# Side-chain changes in a minibinder against a Salisediminibacterium response regulator receiver protein

The chemical problem at this site is to cover a nonpolar patch that is bordered by charge. The target, a response regulator receiver protein from Salisediminibacterium, presents valine, leucine and methionine on one helix and prolines nearby, with acidic side chains and lysines around them. An 89-residue minibinder meets this mixed surface with its first and third helices.

Target sequence: MTKRILVADDEQVLQMLIEDTLSDEGYDVTVVENGKRAKDMILDDSHRFDLVIVDYMMPELTGMEVIIAVKQTLSSPPPFLMLTARSLDSDASAYLDEGADGFMSKPFKPSDLVEKVADLL

Starting binder sequence: MSESEKRERNREDYERLKRFLRALEELVRRSKMPPPWLPWFEEAVDELLKKIRKAEEGEDDEDIDELWKLLWILIEALEKFKEAQRAAQ

This is the structural model for those sequences.
């Protein structure tokens, strides 16, 4: 079974990098450009995605707002990987406390992304 | 991770970097109206590709992490140029 990943990020070039990296690993990748689209996609087909990657800052809804809304609505939400521009040292526990299942700071290497995704699936 | 596995992972990252940079150039070149910043972008890509090749050959101390930081700077600059073009008054 091919794993399905939703990627929510409003930066087109970063979308390309993530999609190229994960598709090269054999994942089925869907990309949306804002938090509202991400929330709607997840809630409409709750068992469709095996992992959701959300950027912290997005138009419409932030990454945390998407996580909160989905986890309040679904009894079995997909795991969430948060992308952040903040330093790993300062904010890791805050993201996990707020419902993210993992986090990765920018800039990141594709190989580190692949490893983190595999860990969360 | 063993040193051997780390070196193979770095080799994979160098290939991804080069492939992605070439894809970015093609994306920009295929735009209907070439942007005025295109020559700067092409030069920046060429310089990054040179750094990647030197790192692959062991001729430079450049860390793979530093190369990815340079790519991220390029990505952010490109996104800002594209936003400025769309918002042009």
């Amino acid at each position: 079974m091919t794993k399905r990943i939703l990627v929510a990020d409003d930066e087109q070039v970063l979308q390309m990098l993530i999609e190229d990296t994960l598709s090269d690993e054999g994942y089925d990748v869907t990309v949306v450009e804002n938090g509202k689209r991400a929330k709607d996609m997840i809630l409409d087909d709750s068992h469709r995605f095996d992992l959701v990657i959300v950027d912290y800052m997005m138009p419409e809804l932030t990454g945390m707002e998407v996580i909160i809304a989905v986890k309040q609505t679904l009894s079995s939400p997909p795991p969430f990987l948060m992308l952040t521009a903040r330093s790993l040292d300062s904010d890791a526990s805050a993201y996990l406390d707020e419902g993210a299942d993992g986090f990765m700071s920018k800039p990141f290497k594709p190989s580190d992304l692949v490893e983190k995704v595999a860990d969360l699936l | 991770m063993s040193e051997s596995e780390k070196r193979e992972r770095n080799r994979e990252d160098y290939e991804r970097l080069k492939r992605f940079l070439r894809a970015l150039e093609e994306l920009v070149r295929r735009s209907k109206m070439p942007p005025p910043w295109l020559p700067w972008f092409e030069e920046a890509v060429d310089e990054l590709l040179k750094k990647i090749r030197k790192a692959e050959e062991g001729e430079d101390d450049e860390d793979i992490d530093e190369l990815w930081k340079l790519l991220w700077i390029l990505i952010e600059a490109l996104e800002k140029f594209k936003e400025a073009q769309r918002a042009a008054q």

All structures here, and every rise or fall in binding, are computational estimates rather than measurements.

At the start, binder F20, L24, L27, I75 and L78 gather around target V13, M16 and L17, while binder W68 and W72 lie against the target's K106–P110 stretch. Binder R9, R16 and R19 pair with target carboxylates. Each round alters the parent sequence, meaning the best design so far, and is compared with it.

## Round 1

With L24->F/W68->F, predicted affinity goes sharply up. On helix 1, F24 keeps the leucine's contact with target V13 and also reaches M16, plausibly covering more of the nonpolar patch. On helix 3, F68 retains target K109 but gives up the tryptophan's contacts with L17 and P110.

Elsewhere, binder D13 settles against target K109, P110 and S111, and binder W72 loses its hydrogen bond to the target F108 backbone. The gain cannot be assigned to either change alone. Both enter the parent sequence.

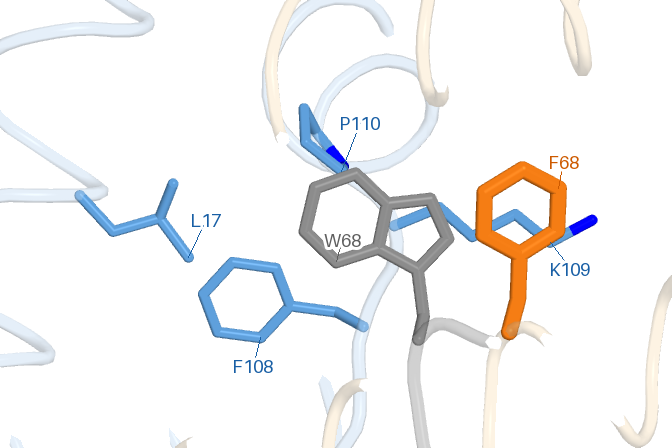
Binder change W68->F near target L17, F108, K109 and P110, with the old side chain in gray, the new one in orange and target residues in blue. Here and below, any dashes link polar atoms that lie close in one sampled model; the text counts only contacts that most of the models share.

## Round 2

W72->F is flagged for a predicted loss of affinity. The smaller ring on helix 3 touches the same target residues as the tryptophan: L14, L17, K106, P107 and F108. Binder F68 gains target P110, but binder D13 leaves K109 and P110, and binder R16 loses its hydrogen bond to the target T21 backbone. The cost may lie in these shifts, since the contacts at position 72 do not explain it. The parent keeps W72.

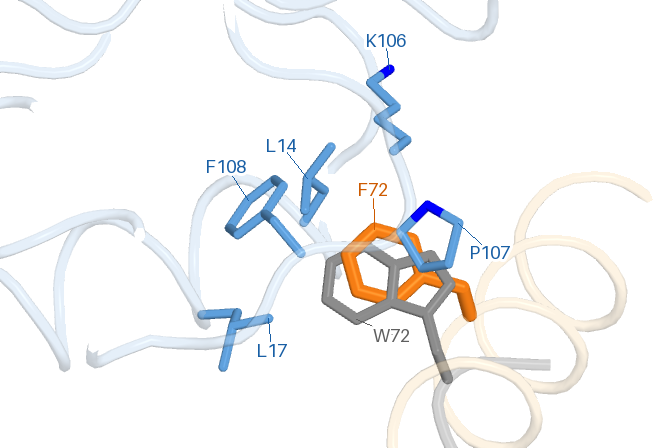
Binder change W72->F among target L14, L17, K106, P107 and F108.

## Round 3

The outcome of D13->S/L27->Y/E79->Q is a large predicted loss of binding. On helix 1, S13 loses the aspartate's hydrogen bonds to target S111, and neighboring binder R9 loses its bonds to target S111, D112 and E115. On helix 3, Q79 still touches target E11 but no longer accepts hydrogen bonds from the backbone of Q12 and V13.

Binder Y27 improves on the leucine's glancing contact with target M16, adding V13 and a hydrogen bond to Q12. The polar losses probably outweigh this, and the set is dropped.

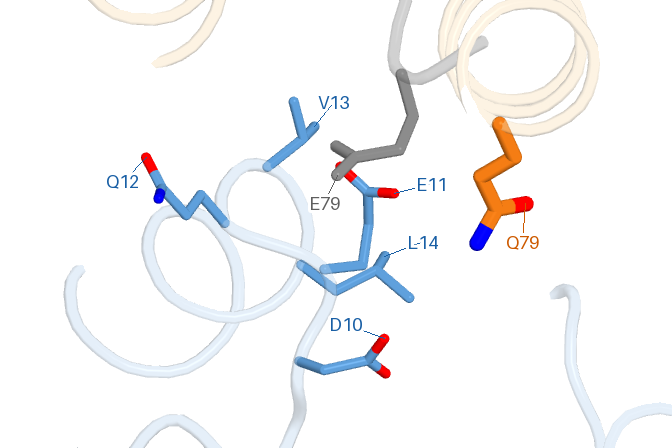
Binder change E79->Q beside target D10, E11, Q12, V13 and L14.

## Round 4

What L17->I/F68->Y/L78->I does to modelled binding is weaken it greatly. Binder L17, on helix 1, rests against target L17 and P110, whereas isoleucine makes no lasting contact. Branching closer to the backbone may keep it from reaching them. Binder Y68 adds target P110 to its K109 contact, and binder I78 stays on target V13. Position 17 shows the clearest local loss, though it is not isolated. The parent is unchanged.

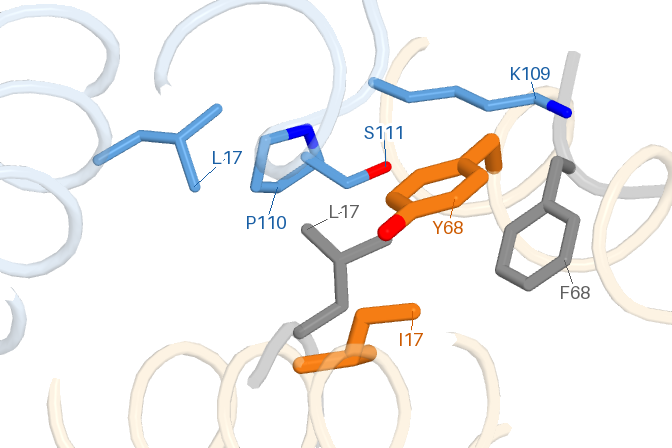
Binder changes F68->Y and L17->I with target L17, K109, P110 and S111.

## Round 5

With R16->E/F20->K, predicted affinity falls steeply. The variant has no reliable bound arrangement, so only the parent's contacts can guide interpretation. There, binder R16 forms salt bridges with target D24 and E25, and binder F20 covers target V13, M16 and L17. Glutamate would face like charges, and lysine would bring a charge onto nonpolar surface. Either could account for the result, and neither is kept.

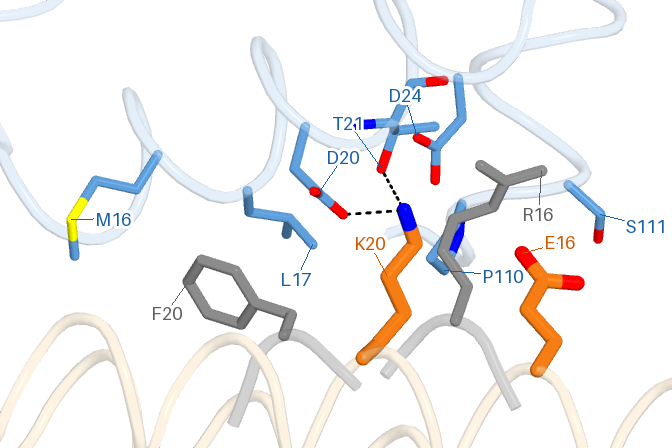
Binder changes F20->K and R16->E with target M16, L17, D20, T21, D24, P110 and S111.

## Round 6

F20->W/E62->D/E79->K is flagged for a large predicted affinity loss. Binder W20 keeps target L17 but leaves V13 and M16, instead touching P110 and hydrogen bonding to D20. The larger ring appears to fit the phenylalanine's place poorly.

Binder K79 only grazes target E11 and lacks the glutamate's backbone hydrogen bonds. Binder position 62, in a loop, stays clear of the target with either acid. The set is discarded.

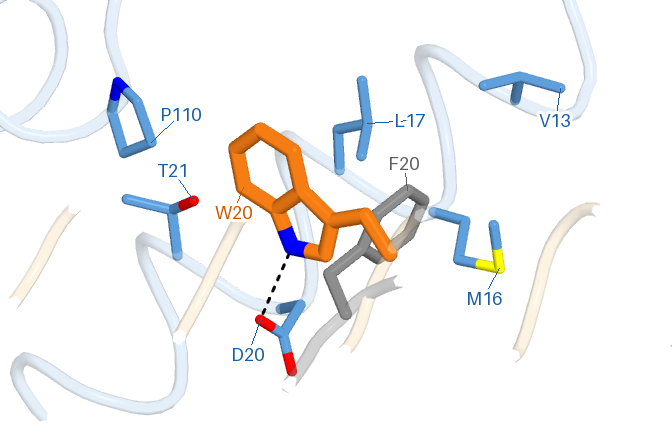
Binder change F20->W with target V13, M16, L17, D20, T21 and P110.

## Round 7

The outcome of R16->K/F20->W/E79->K is weaker predicted binding. Binder K16 preserves the positive charge, pairing with target D20 and D24 in place of D24 and E25, but loses the hydrogen bond to the T21 backbone. Binder W20 again leaves target V13 and M16, and binder K79 again only brushes target E11. These shared changes may underlie both losses, so the effect of lysine at position 16 is unresolved. The parent stands.

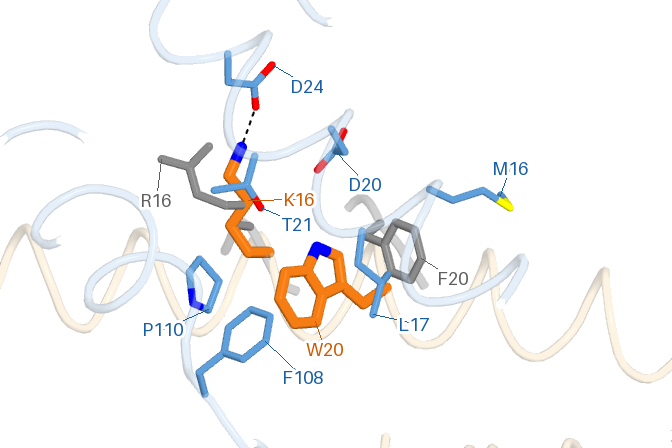
Binder changes R16->K and F20->W with target M16, L17, D20, T21, D24, F108 and P110.

## Round 8

What A23->M/W72->F/L78->H does to predicted binding is strengthen it. Binder A23, on helix 1, makes no sustained contact, while the long, flexible methionine reaches target M16 and D20. Binder F72 keeps the tryptophan's partners, and binder H78 takes the leucine's place against target V13.

The added reach of M23 is an appealing explanation, but it is not tested alone. W72->F was unfavorable by itself in round 2, so it is either tolerated or useful in this company. All three changes join the parent sequence.

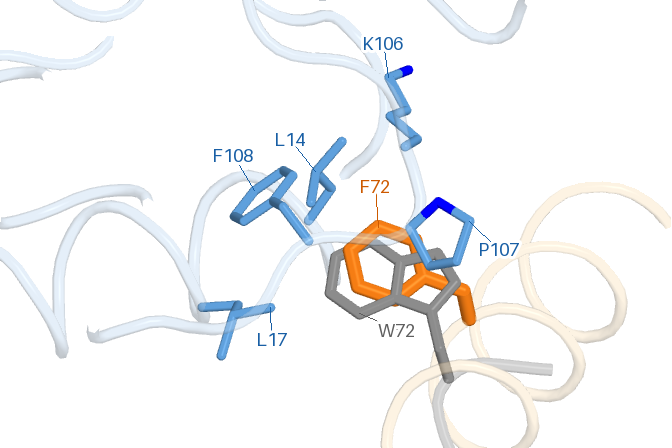
Binder change W72->F with target L14, L17, K106, P107 and F108.

## Round 9

With F68->R, predicted affinity drops sharply. The parent's ring lies against target K109 and P110, and the variant cannot be placed on the target with confidence. Arginine removes an aromatic face and would set a positive charge beside the target lysine, both plausible costs. F68 is retained.

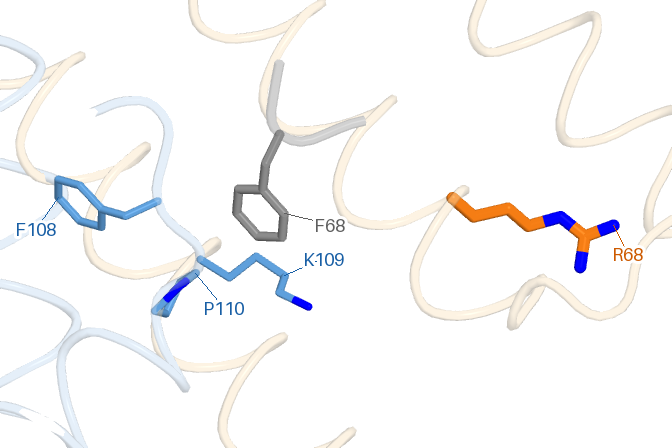
Binder change F68->R near target F108, K109 and P110, with the variant overlaid on the parent's pose.

## Round 10

H78->I is flagged for a predicted decline in affinity. The histidine sits against target V13, which the isoleucine scarcely reaches. Binder E79 gains a hydrogen bond to the target V13 backbone without rescuing the variant. Shape and reach seem to matter more here than hydrophobicity alone, and H78 stays.

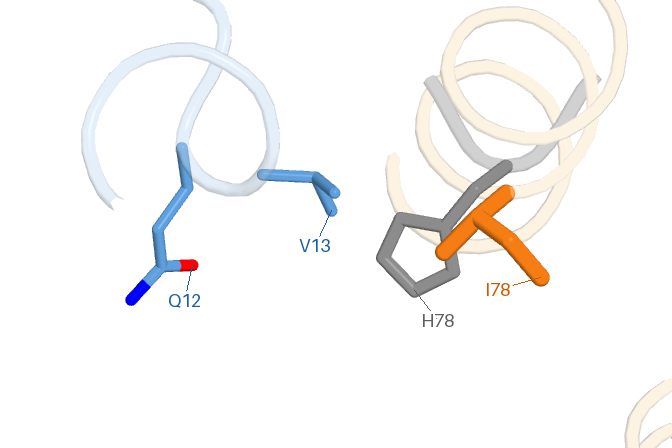
Binder change H78->I beside target Q12 and V13.

## Round 11

The outcome of F20->Y is a large loss of modelled binding. Binder Y20 hydrogen bonds to the target L17 backbone and touches L17 and D20, but it abandons V13 and M16. Binder R9 and D13 also loosen their hold on target S111.

This single change shows how much an added hydroxyl can cost. As with tryptophan, a polar group on the ring seems to draw it away from the nonpolar patch. The parent keeps F20.

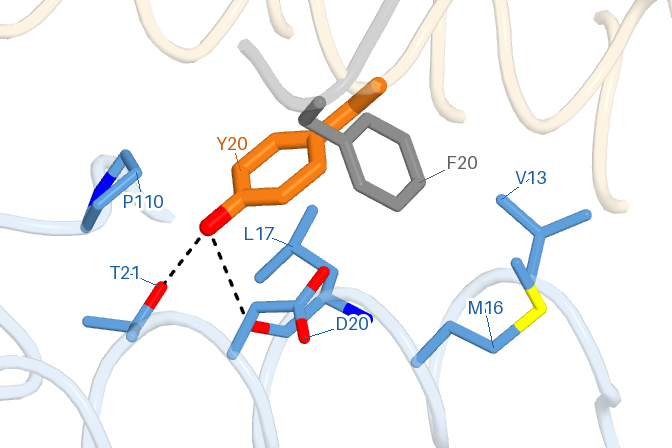
Binder change F20->Y with target V13, M16, L17, D20, T21 and P110.

## Round 12

What E79->K does to computed binding is strengthen it. In the current parent, binder E79 lacks its earlier backbone hydrogen bonds and lies close to the like charge of target D10. Lysine keeps the contact with target E11 and removes that pairing. No new salt bridge appears, so relief of repulsion is the likely benefit.

In rounds 6 and 7, the same change came with W20 and replaced a glutamate that was still hydrogen bonded, which may explain the contrast. K79 enters the parent sequence.

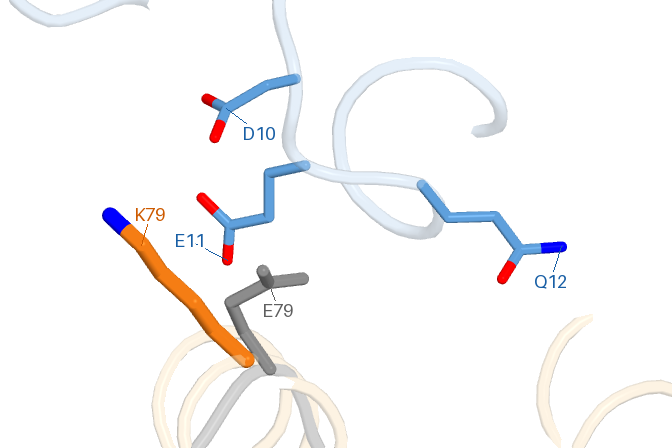
Binder change E79->K beside target D10, E11 and Q12.

## Round 13

With R9->K/R19->Y/I75->F, predicted affinity goes far down. No trustworthy complex emerges. In the parent, binder R9 bonds to target S111, D112 and E115, binder R19 pairs with target D20 and D24, and binder I75 fits against target E11, V13 and L14. Lysine offers fewer hydrogen-bond donors, tyrosine removes a charge, and phenylalanine may crowd its site. These possibilities cannot be separated, and the set is rejected.

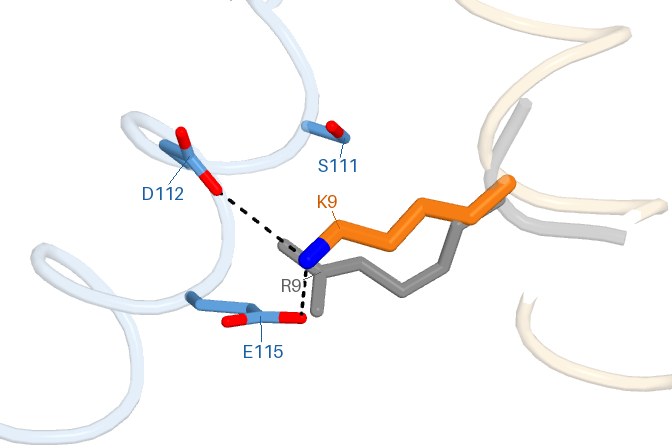
Binder change R9->K with target S111, D112 and E115.

## Round 14

F72->W is flagged for a large predicted loss of affinity. The restored tryptophan hydrogen bonds to the target F108 backbone and retains L14, K106, P107 and F108, but it loses L17.

Tryptophan was preferred in round 2, when it also touched target L17. The better ring therefore seems to depend on the surrounding binder residues, perhaps through how it sits against that leucine. F72 remains.

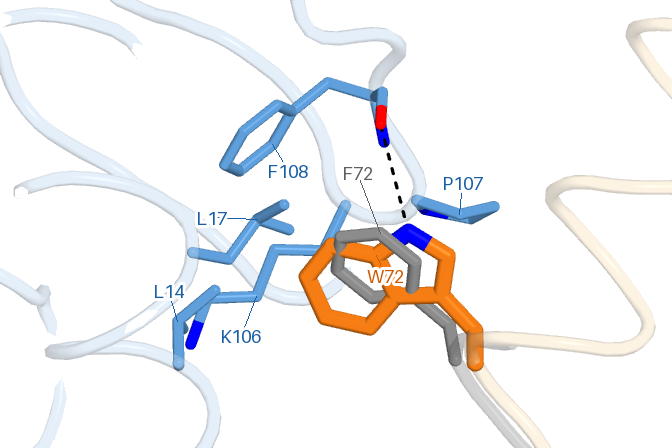
Binder change F72->W with target L14, L17, K106, P107 and F108.

## Round 15

The outcome of R16->M/Q85->V is much weaker predicted binding. Binder M16 touches target T21 and P110 but cannot replace the arginine's salt bridges to D24 and E25. Binder M23 also loses target D20, and binder H78 loses target V13. Position 85, on helix 3, has no persistent target contact in either form, making the missing charge the likelier cause. Neither change is kept.

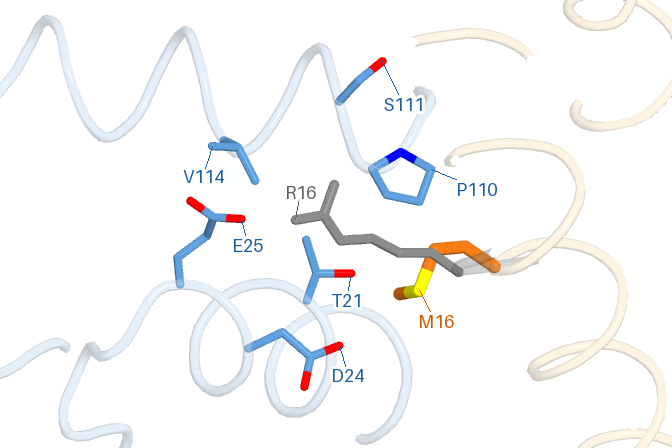
Binder change R16->M with target T21, D24, E25, P110, S111 and V114.

## Round 16

What E25->D does to predicted binding is weaken it. This helix 1 residue of the binder makes no lasting target contact before or after, so direct contacts offer no explanation. Aspartate is generally less favorable in helices, and a local disturbance would be consistent with binder M23 losing target D20. The parent keeps its glutamate.

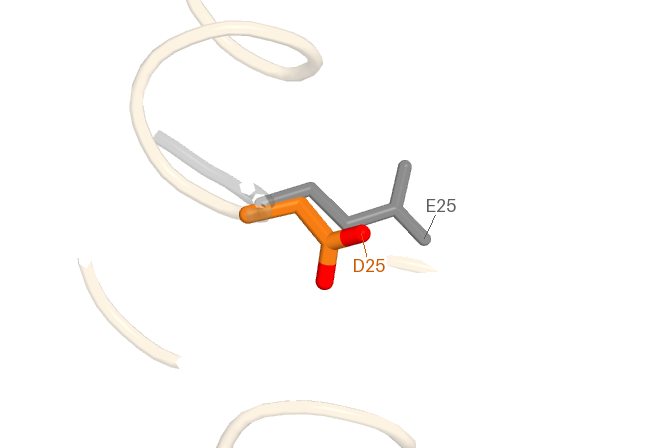
Binder change E25->D, with no target residue near enough to be drawn.

## Round 17

With R16->M/K69->A, predicted affinity is sharply down. Binder M16 again touches target T21 and P110 while forfeiting the salt bridges to D24 and E25. Binder A69, on helix 3, preserves the lysine's contact with target P107. A large loss with a different accompanying change strengthens the inference that position 16 needs its charge. The parent is retained.

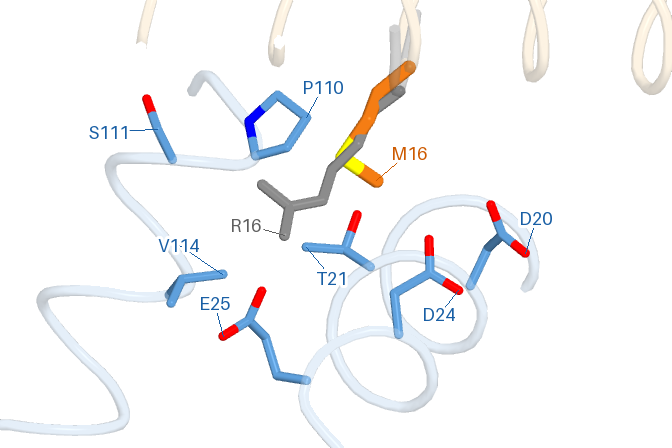
Binder change R16->M with target D20, T21, D24, E25, P110, S111 and V114.

## The resulting design and what the target favors

The best design is the one from round 12, carrying A23->M/L24->F/W68->F/W72->F/L78->H/E79->K. Its interface is modelled with confidence, and it is predicted to bind far better than the starting design.

Final binder sequence: MSESEKRERNREDYERLKRFLRMFEELVRRSKMPPPWLPWFEEAVDELLKKIRKAEEGEDDEDIDELFKLLFILIEAHKKFKEAQRAAQ

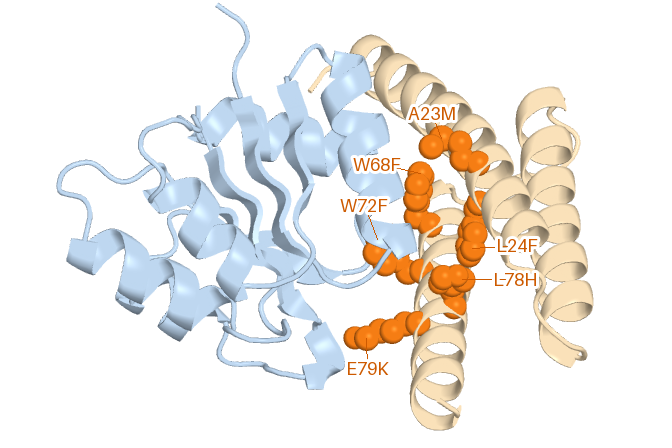
The whole final complex, with the target in pale blue, the binder in pale orange and side chains that differ from the start as orange spheres.

The predictions favor close nonpolar coverage of target V13, L14, M16 and L17. Binder F20 is central, with M23, F24, L27 and I75 around it and histidine preferred to isoleucine at position 78. Along target K106–P110, they favor aromatic rings at binder positions 68 and 72, with phenylalanine at both in the final setting.

At the border, they favor binder R16 facing target D24 and E25, and lysine over a glutamate without backbone hydrogen bonds at position 79, near target D10 and E11. Binder R9 and R19 supply further salt bridges and binder D13 hydrogen bonds to target S111, although none of these is tested alone.

The predictions argue against larger or more polar residues at binder position 20, a positive charge at 68, and loss of positive charge at 16. They also disfavor gaining a hydrogen bond at the expense of nonpolar contact, as both Y20 and the restored W72 do.